Design review of a minibinder against pyrrolidone-carboxylate peptidase

The target was pyrrolidone-carboxylate peptidase from Alphaproteobacteria.

Target sequence: MTRNTRPPKSLLITGFEPFPGMPINPTSLLIKRLPMRLPDLFQNTLVQFALLPTTWSGRKSAASVLRAKLQPDAILHFGVAGKRRNISIETRAVNCATRIIPDAAGVHFPHVVLEKDAPAARYSTLPVKALQQASLRAGVPTSLSRDAGTYLCNATLWDSLRDGYKAAFVHVPPLPHPNDRTRPGYLQVEQACINIILETARRI

Starting binder sequence: MEYRALSLLIRLARNEVFIFLRDSDGERLKVEVRLRKDDDGRWRIISATASEYDPETGELVELPLPEELREFVEEIIERVLN

The predicted pose of the binder on its target:
């Protein structure tokens, strides 16, 4: 049997740096922890992790450089949803940007749309139902969402889809308050995210 | 001694890259790279610190940075960022 000489598949996985109001960002923890664990799980896939800055220009620039240099076969973006209790997998990004909420550098987005003369929405191109099921197998309630917001997370998914990449966005809840035992703990969320990453790697 | 990169952790807002790799003896290593973006827009390595992962304790133990590993790290940074 003659082997194909194609390079290994590659997967880009991003989270966000901490920001004012979220000094412990669960996606920062996730992205810092997984490189030490996951190399033993991905023998045929090159997995590259990045933490994106929590500014309009910085996350756009960093993600753009990484996409161009790495040319990943798929992208998984992780972000915290401060008001959600469980994991959500976003089915789309919308062509809207809030002008009300400044970024971590105090900068407001200058426009109400992300891309002039573009569709109202761009749909996730990874199999979001399969990713949901992978997450549910870790015992964490996980929903499909049509509302990624209109801030840095939504814009980051928008940009990856606009540039033609297979991509999805996963929103995770903040770390539970010590008095709140009704939410999944970090380790449960981490395992769900591992399951999502493994399912993505299987399909590329 | 040869090295193979397993994964990267890229934190450009912090001027950092971590390289997770395996040497030809099978040992898992982590290299923490501190960076500066020069005026020409290229990333330059300021320092690099190597550590070995002890699978029994989970602790990282700092190692000397041999020339072969430094050259490998420089090649990775050039390819990925520049």
């Amino acid at each position: 049997m003659t082997r194909n000489t194609r390079p290994p598949k590659s997967l880009l996985i991003t989270g966000f740096e901490p920001f004012p109001g979220m000094p412990i960002n669960p996606t920062s923890l996730l992205i810092k922890r997984l490189p030490m664990r996951l190399p033993d799980l991905f023998q045929n896939t090159l997995v590259q992790f990045a933490l994106l800055p929590t500014t309009w220009s910085g996350r756009k620039s960093a993600a753009s450089v990484l996409r161009a240099k790495l040319q990943p076969d798929a992208i998984l973006h992780f972000g915290v949803a401060g008001k959600r209790r469980n994991i959500s997998i976003e089915t789309r990004a919308v062509n809207c940007a809030t002008r009300i909420i400044p970024d971590a550098a105090g900068v407001h987005f200058p426009h109400v749309v992300l891309e002039k003369d573009a569709p109202a929405a761009r749909y996730s191109t990874l199999p979001v139902k399969a990713l949901q099921q992978a997450s549910l197998r870790a015992g964490v309630p996980t929903s499909l969402s049509r509302d990624a917001g209109t801030y840095l997370c939504n814009a980051t998914l928008w940009d990856s889809l606009r540039d033609g990449y297979k991509a999805a966005f996963v929103h995770v809840p903040p770390l539970p308050h010590p008095n709140d035992r009704t939410r999944p703990g970090y380790l449960q969320v981490e395992q769900a995210c591992i399951n999502i990453i493994l399912e993505t790697a299987r399909r590329i | 001694m040869e090295y193979r990169a397993l994964s990267l952790l890229i934190r450009l807002a912090r001027n950092e890259v971590f390289i997770f790799l395996r040497d030809s003896d099978g040992e898992r290593l982590k290299v923490e790279v501190r960076l500066r973006k020069d005026d020409d827009g290229r990333w330059r390595i300021i320092s690099a610190t190597a550590s070995e992962y002890d699978p029994e304790t989970g602790e990282l133990v700092e190692l000397p940075l041999p020339e072969e590993l430094r050259e490998f790290v420089e090649e990775i940074i050039e390819r990925v960022l520049n």

All structures and changes in binding described here were computed, and none was measured.

The first mutant carried Ser7Asn in the binder's first strand, where the serine lay against the target's Phe49. It ranked about the same as the starting design, which remained the reference. The asparagine kept the Phe49 contact, touched target Pro35 and formed a hydrogen bond to that proline's backbone. A small polar side chain appeared to fit here, though the added contacts brought no clear advantage.

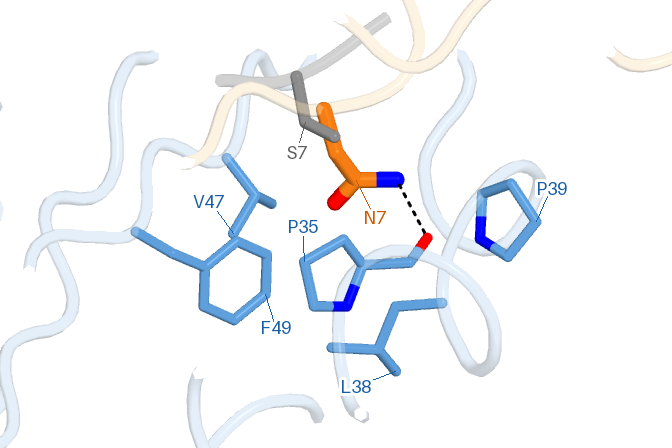
Ser7Asn near target Pro35, Val47 and Phe49, with the old side chain in gray, the new one in orange and target residues in blue. Only one of the repeated predictions is pictured each time, with dashes for its possible hydrogen bonds; some don't hold up in repeat predictions, and the text doesn't count them.

Leu9Ser changed a residue further along the same strand, where the leucine packed against target Lys32 and Phe49. Predicted affinity was far lower, and the mutation was dropped. The complex could no longer be modelled with confidence, so the serine's contacts were unknown. Its short, polar side chain probably could not replace the nonpolar surface that leucine offered to the phenylalanine ring and the lysine's hydrocarbon stem.

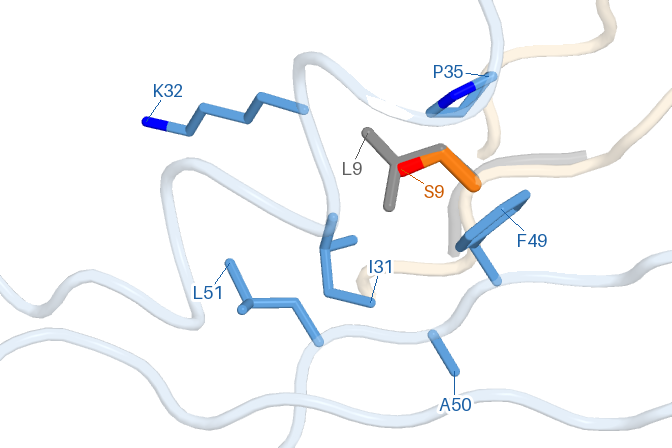
Leu9Ser with target Lys32, Pro35 and Phe49.

Leu9Met put a longer, unbranched side chain in place of the same leucine beside target Lys32 and Phe49. This mutant ranked worse than the reference and was set aside. Methionine kept Phe49 but exchanged Lys32 for target Ile31 and Leu51, while a backbone hydrogen bond to target Lys69 moved from binder Asn82 to Leu81. Hydrophobic character alone seemed insufficient, and leucine's shape may have suited the site better than a flexible chain.

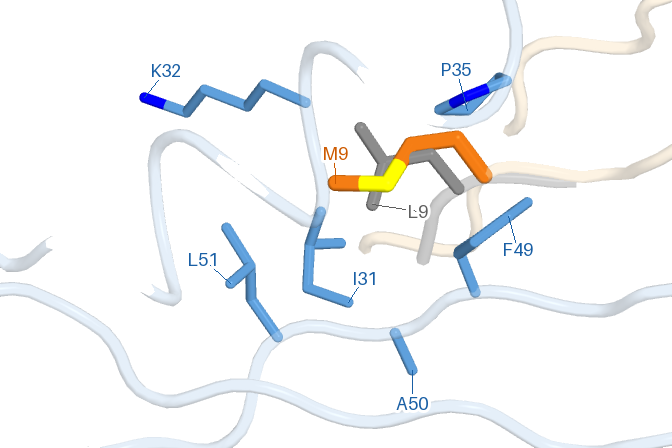
Leu9Met with target Ile31, Lys32, Phe49 and Leu51.

Ala13Glu and Arg14Lys were made together in the loop after the binder's first strand. The alanine had rested on target Pro53, and the arginine had only grazed target Glu17. The pair was expected to enhance affinity greatly, and this mutant became the reference. Glu13 sat near the like charge of target Glu17 and Lys14 had no lasting contact, so the new side chains did not explain the gain.

The first strand, however, sat differently in this mutant. Binder Leu6 gained a backbone hydrogen bond with target Val47, and binder Ser7 bonded to the backbone of target Pro35. Binder Ile10 moved from target Leu66 to Leu70 and lost its backbone bond with Leu51, while binder Leu9 left target Lys32. The benefit may have come from this reseating, but neither mutation could be credited alone.

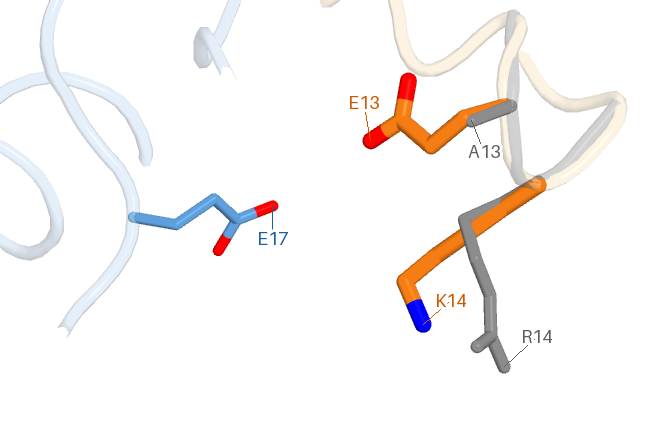
Ala13Glu and Arg14Lys near target Glu17, with the old binder laid onto the new pose.

The next mutant combined Leu9Val and Arg11Gly. Binder Leu9 now lay against target Pro35 and Phe49, and Arg11 formed a salt bridge with target Glu17 while sitting near the like charge of target Lys32. The mutant ranked far worse and was not kept. Valine retained both of leucine's partners, whereas glycine made no stable contact. Loss of the salt bridge and a more flexible strand were plausible causes, although the smaller side chain at position 9 could also have contributed.

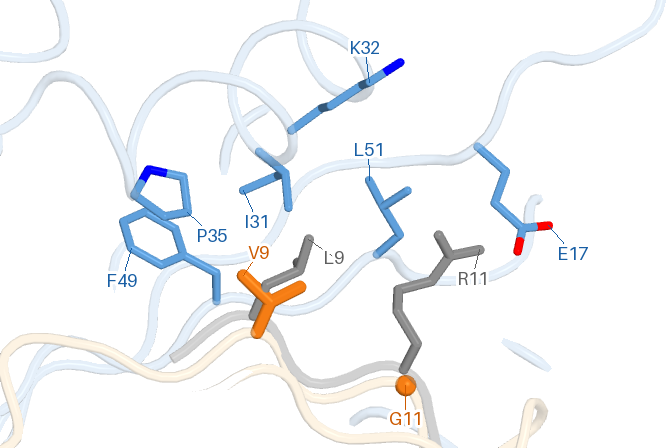
Leu9Val and Arg11Gly with target Glu17, Lys32, Pro35 and Phe49.

Glu13Thr was paired with Gly41Leu. The binder's glutamate had been close to target Glu17, and the glycine, assigned to its fourth strand, had only brushed target Lys69. Predicted affinity fell far below that of the reference, which stayed in place. Both new residues made only marginal contact with those same neighbors, and binder Arg11 lost its salt bridge to Glu17. Removing an apparent charge repulsion was therefore not enough to help. Threonine may have shifted the loop, or leucine may have strained a backbone that needed glycine, and the two effects could not be separated.

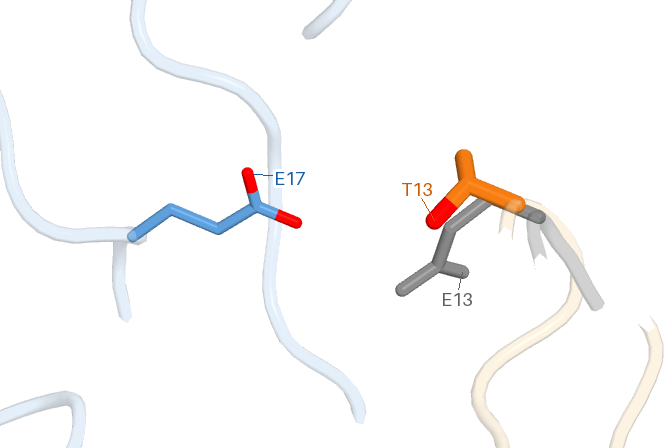
Glu13Thr near target Glu17.

Phe20Leu altered the binder's second strand, where the aromatic ring covered Pro35 and Met36 on a target helix. The mutation was expected to reduce affinity and was not carried forward. Leucine reached Met36 but not Pro35, and a new contact between binder Lys30 and Met36 did not make up the difference. A broad, flat ring was probably better able to span both target residues.

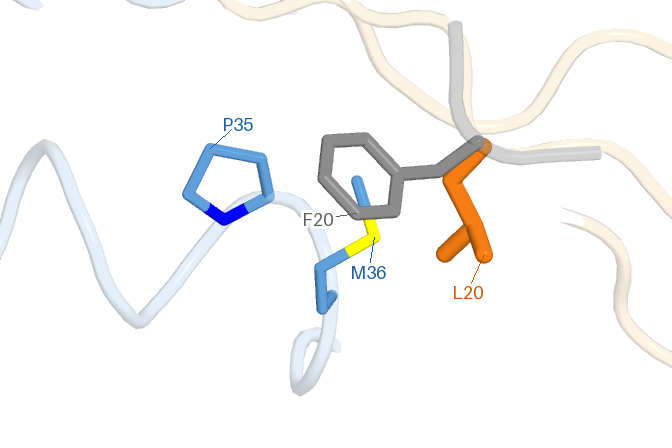
Phe20Leu with target Pro35 and Met36.

Leu9Lys was then tried together with Phe20Leu, replacing a leucine that touched target Pro35 and Phe49 and a phenylalanine that touched Pro35 and Met36. This combination ranked far worse and was discarded. No reliable binding arrangement emerged. Because Phe20Leu alone had carried a smaller penalty, the lysine probably added to the damage by bringing a positive charge into a nonpolar site near target Lys32.

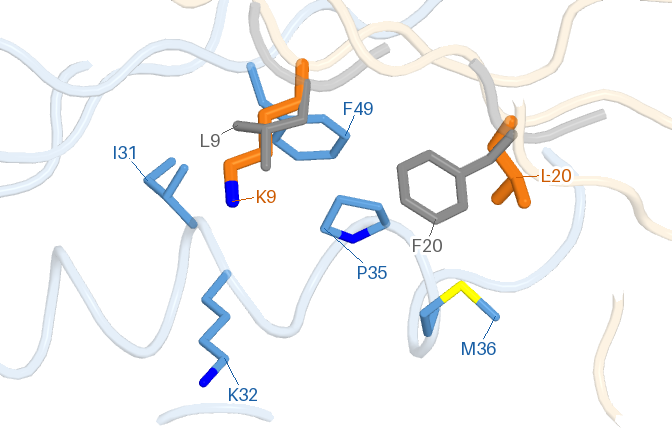
Leu9Lys and Phe20Leu with target Lys32, Pro35, Met36 and Phe49.

Arg4Phe and Leu8Trp both lay in the binder's first strand. Arg4 had formed a salt bridge with target Asp40. Leu8 had packed against target Leu46 and Gln48, with its backbone hydrogen-bonded to Val47 and Phe49. Predicted affinity was much lower for this mutant, so the reference was unchanged. The binder's placement on the target became uncertain. Phenylalanine could not form the salt bridge, and tryptophan may have been too bulky to let the strands pair, but either change could have been responsible.

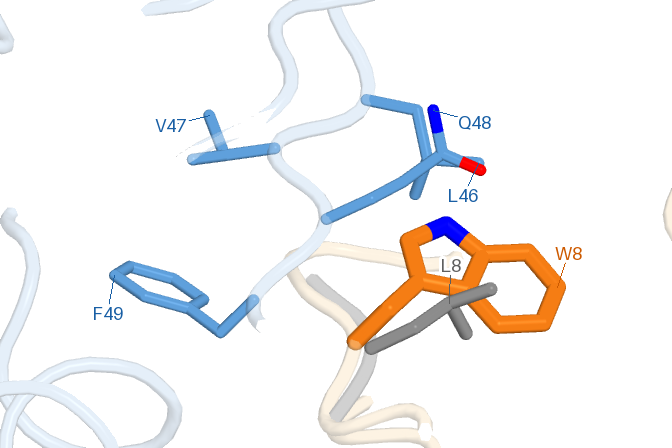
Leu8Trp with target Leu46, Val47, Gln48 and Phe49, with the mutant laid onto the earlier design's pose.

Gly58Val added a side chain in the binder's fifth strand, at a position that had no persistent contact with the target. The mutant ranked better and became the reference, keeping Glu13 and Lys14 as well. Valine packed against target Met36 and Arg37, and the backbone of binder Pro55 gained a hydrogen bond to Arg37. The likely benefit was added nonpolar contact with the target helix, supplied by a residue that also suits a strand conformation.

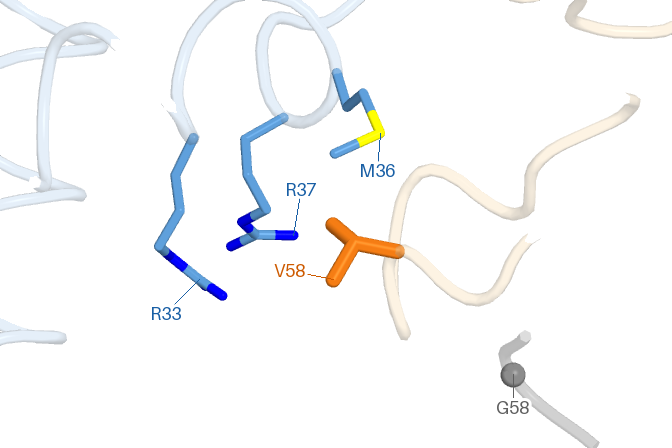
Gly58Val with target Arg33, Met36 and Arg37, with the old binder laid onto the new pose.

Ser7Ile replaced a serine that by now hydrogen-bonded to the backbone of target Pro35 and sat against Pro35, Val47 and Phe49. It was expected to reduce affinity sharply and was rejected. Isoleucine kept those packing partners and added target Leu38, and binder Ile10 regained target Leu66. However, the hydrogen bond to Pro35 disappeared, as did one from binder Arg28 to the backbone of target Leu38. Given that asparagine had been tolerated earlier, this position seemed to favor a compact polar group over a bulky, branched hydrocarbon.

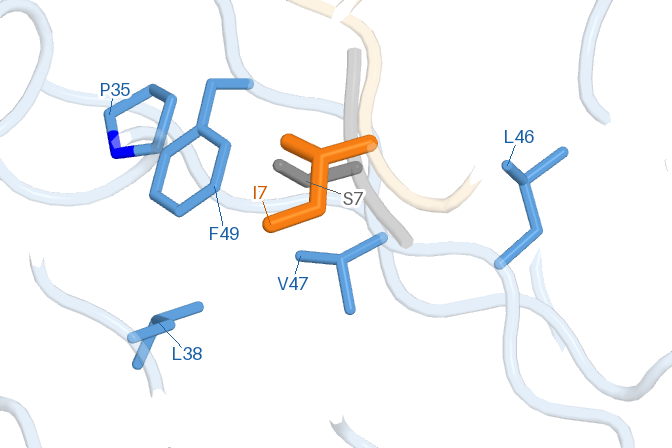
Ser7Ile with target Pro35, Leu38, Val47 and Phe49.

Ala5Glu changed a first-strand residue that made only slight contact with target Leu46. The mutant ranked far below the reference and was dropped. It gave no dependable model of the complex, and the alanine's sparse contacts did not account for so large an effect. One possibility was that glutamate put too much bulk and negative charge near target Leu46 and Asp40.

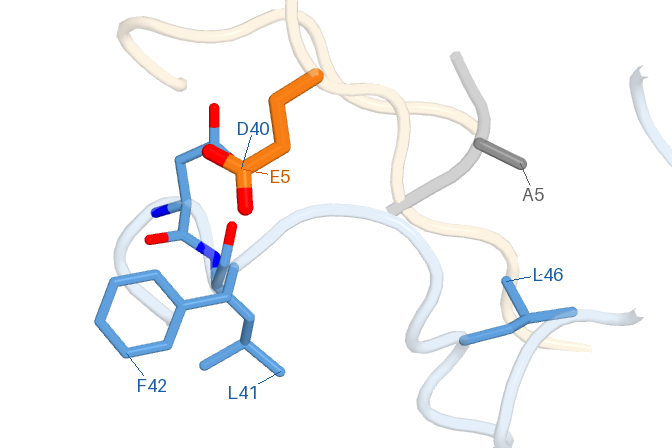
Ala5Glu with target Asp40, Leu41, Phe42 and Leu46, with the mutant laid onto the earlier design's pose.

Phe20Tyr added a hydroxyl to the binder ring that lay over target Pro35 and Met36. Predicted affinity was essentially unchanged, and the reference kept its phenylalanine. Tyrosine preserved both contacts, and binder Arg22 gained packing against target Asp40. Together with the leucine result, this suggested that the aromatic ring mattered and that the hydroxyl neither helped nor interfered.

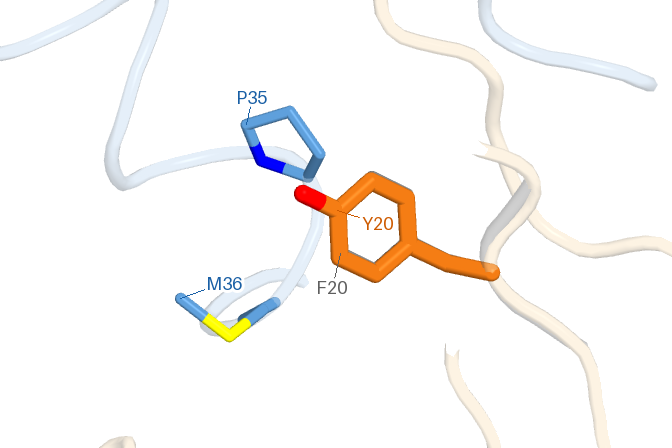
Phe20Tyr with target Pro35 and Met36.

Leu9Ile and Arg11Asn were introduced together. In the current reference, binder Leu9 rested on target Phe49, and Arg11 still formed its salt bridge with target Glu17, close to Lys32. The mutant ranked worse and was not adopted. Isoleucine touched Pro35 instead of Phe49, asparagine found no steady partner, and binder Ser7 lost both its hydrogen bond and its packing with Pro35. New contacts from binder Ile10 to target Gln48 and from binder Leu12 to target Lys69 did not compensate. The missing salt bridge and the altered fit at position 9 were both plausible causes.

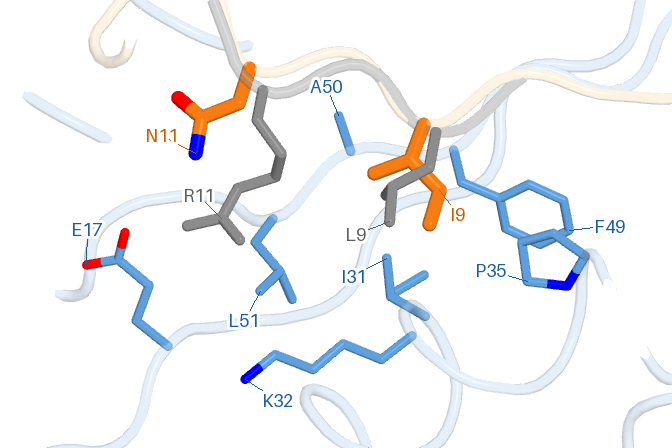
Leu9Ile and Arg11Asn with target Glu17, Lys32, Pro35 and Phe49.

Leu6His was combined with Val58Leu. Binder Leu6 had a backbone hydrogen bond with target Val47, and Val58 packed against target Met36 and Arg37. The mutant ranked level with the reference and did not replace it. Histidine only skimmed target Pro35, Asp40 and Thr45 to Val47, while leucine kept valine's partners and added target Arg33. The hydrogen bonds from binder Ser7 and Arg28 to the target backbone were lost, so those bonds were apparently not indispensable in themselves. Wider packing at position 58 may have offset a looser first strand, or both mutations may have been nearly neutral.

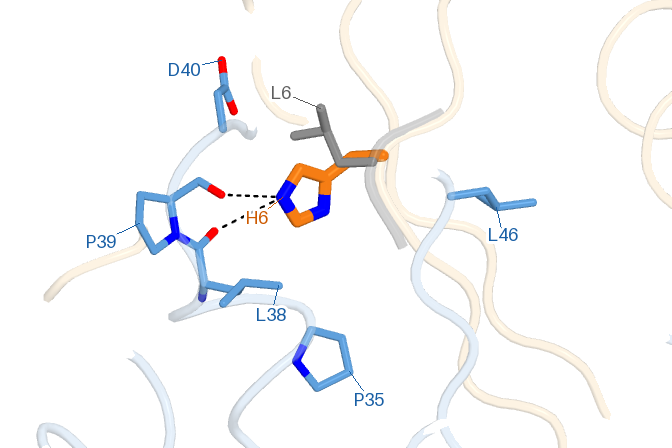
Leu6His with target Pro35, Asp40 and Leu46.

The best design overall carried Ala13Glu, Arg14Lys and Gly58Val. It ranked far better than the starting binder, and its interface was predicted with confidence.

Final binder sequence: MEYRALSLLIRLEKNEVFIFLRDSDGERLKVEVRLRKDDDGRWRIISATASEYDPETVELVELPLPEELREFVEEIIERVLN

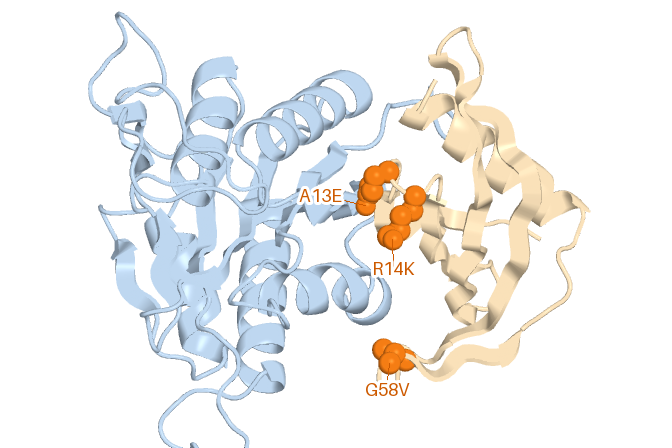
The final complex, with the target in pale blue, the binder in pale orange and the side chains that differ from the start as orange spheres.

Taken together, the predictions favored a binder whose first strand paired with the target strand at Val47 and Phe49, through the backbones of binder Leu6, Leu8 and Ile10. Along that strand they favored alanine at position 5, a small polar residue at 7 and leucine at 9 against target Phe49, with Leu8 lying on target Leu46 and Gln48 and Ile10 on target Leu70. On the target helix, they favored an aromatic ring at binder position 20 across Pro35 and Met36, and an aliphatic residue such as valine at 58 against Met36 and Arg37. Binder Tyr53 also covered Met36 but was never varied.

The best design also paired binder Arg11 with target Glu17, and binder Arg4 and Arg22 with target Asp40. Every mutant that replaced Arg4 or Arg11 or broke the Glu17 salt bridge ranked worse, though always with more than one mutation present. Glu13 and Lys14 were favored as a pair, despite the like charge nearby. The predictions argued against glutamate at position 5, isoleucine at 7, polar or charged residues and methionine at 9, and losing the ring at 20. With less certainty, they also argued against tryptophan at 8 and replacing Gly41.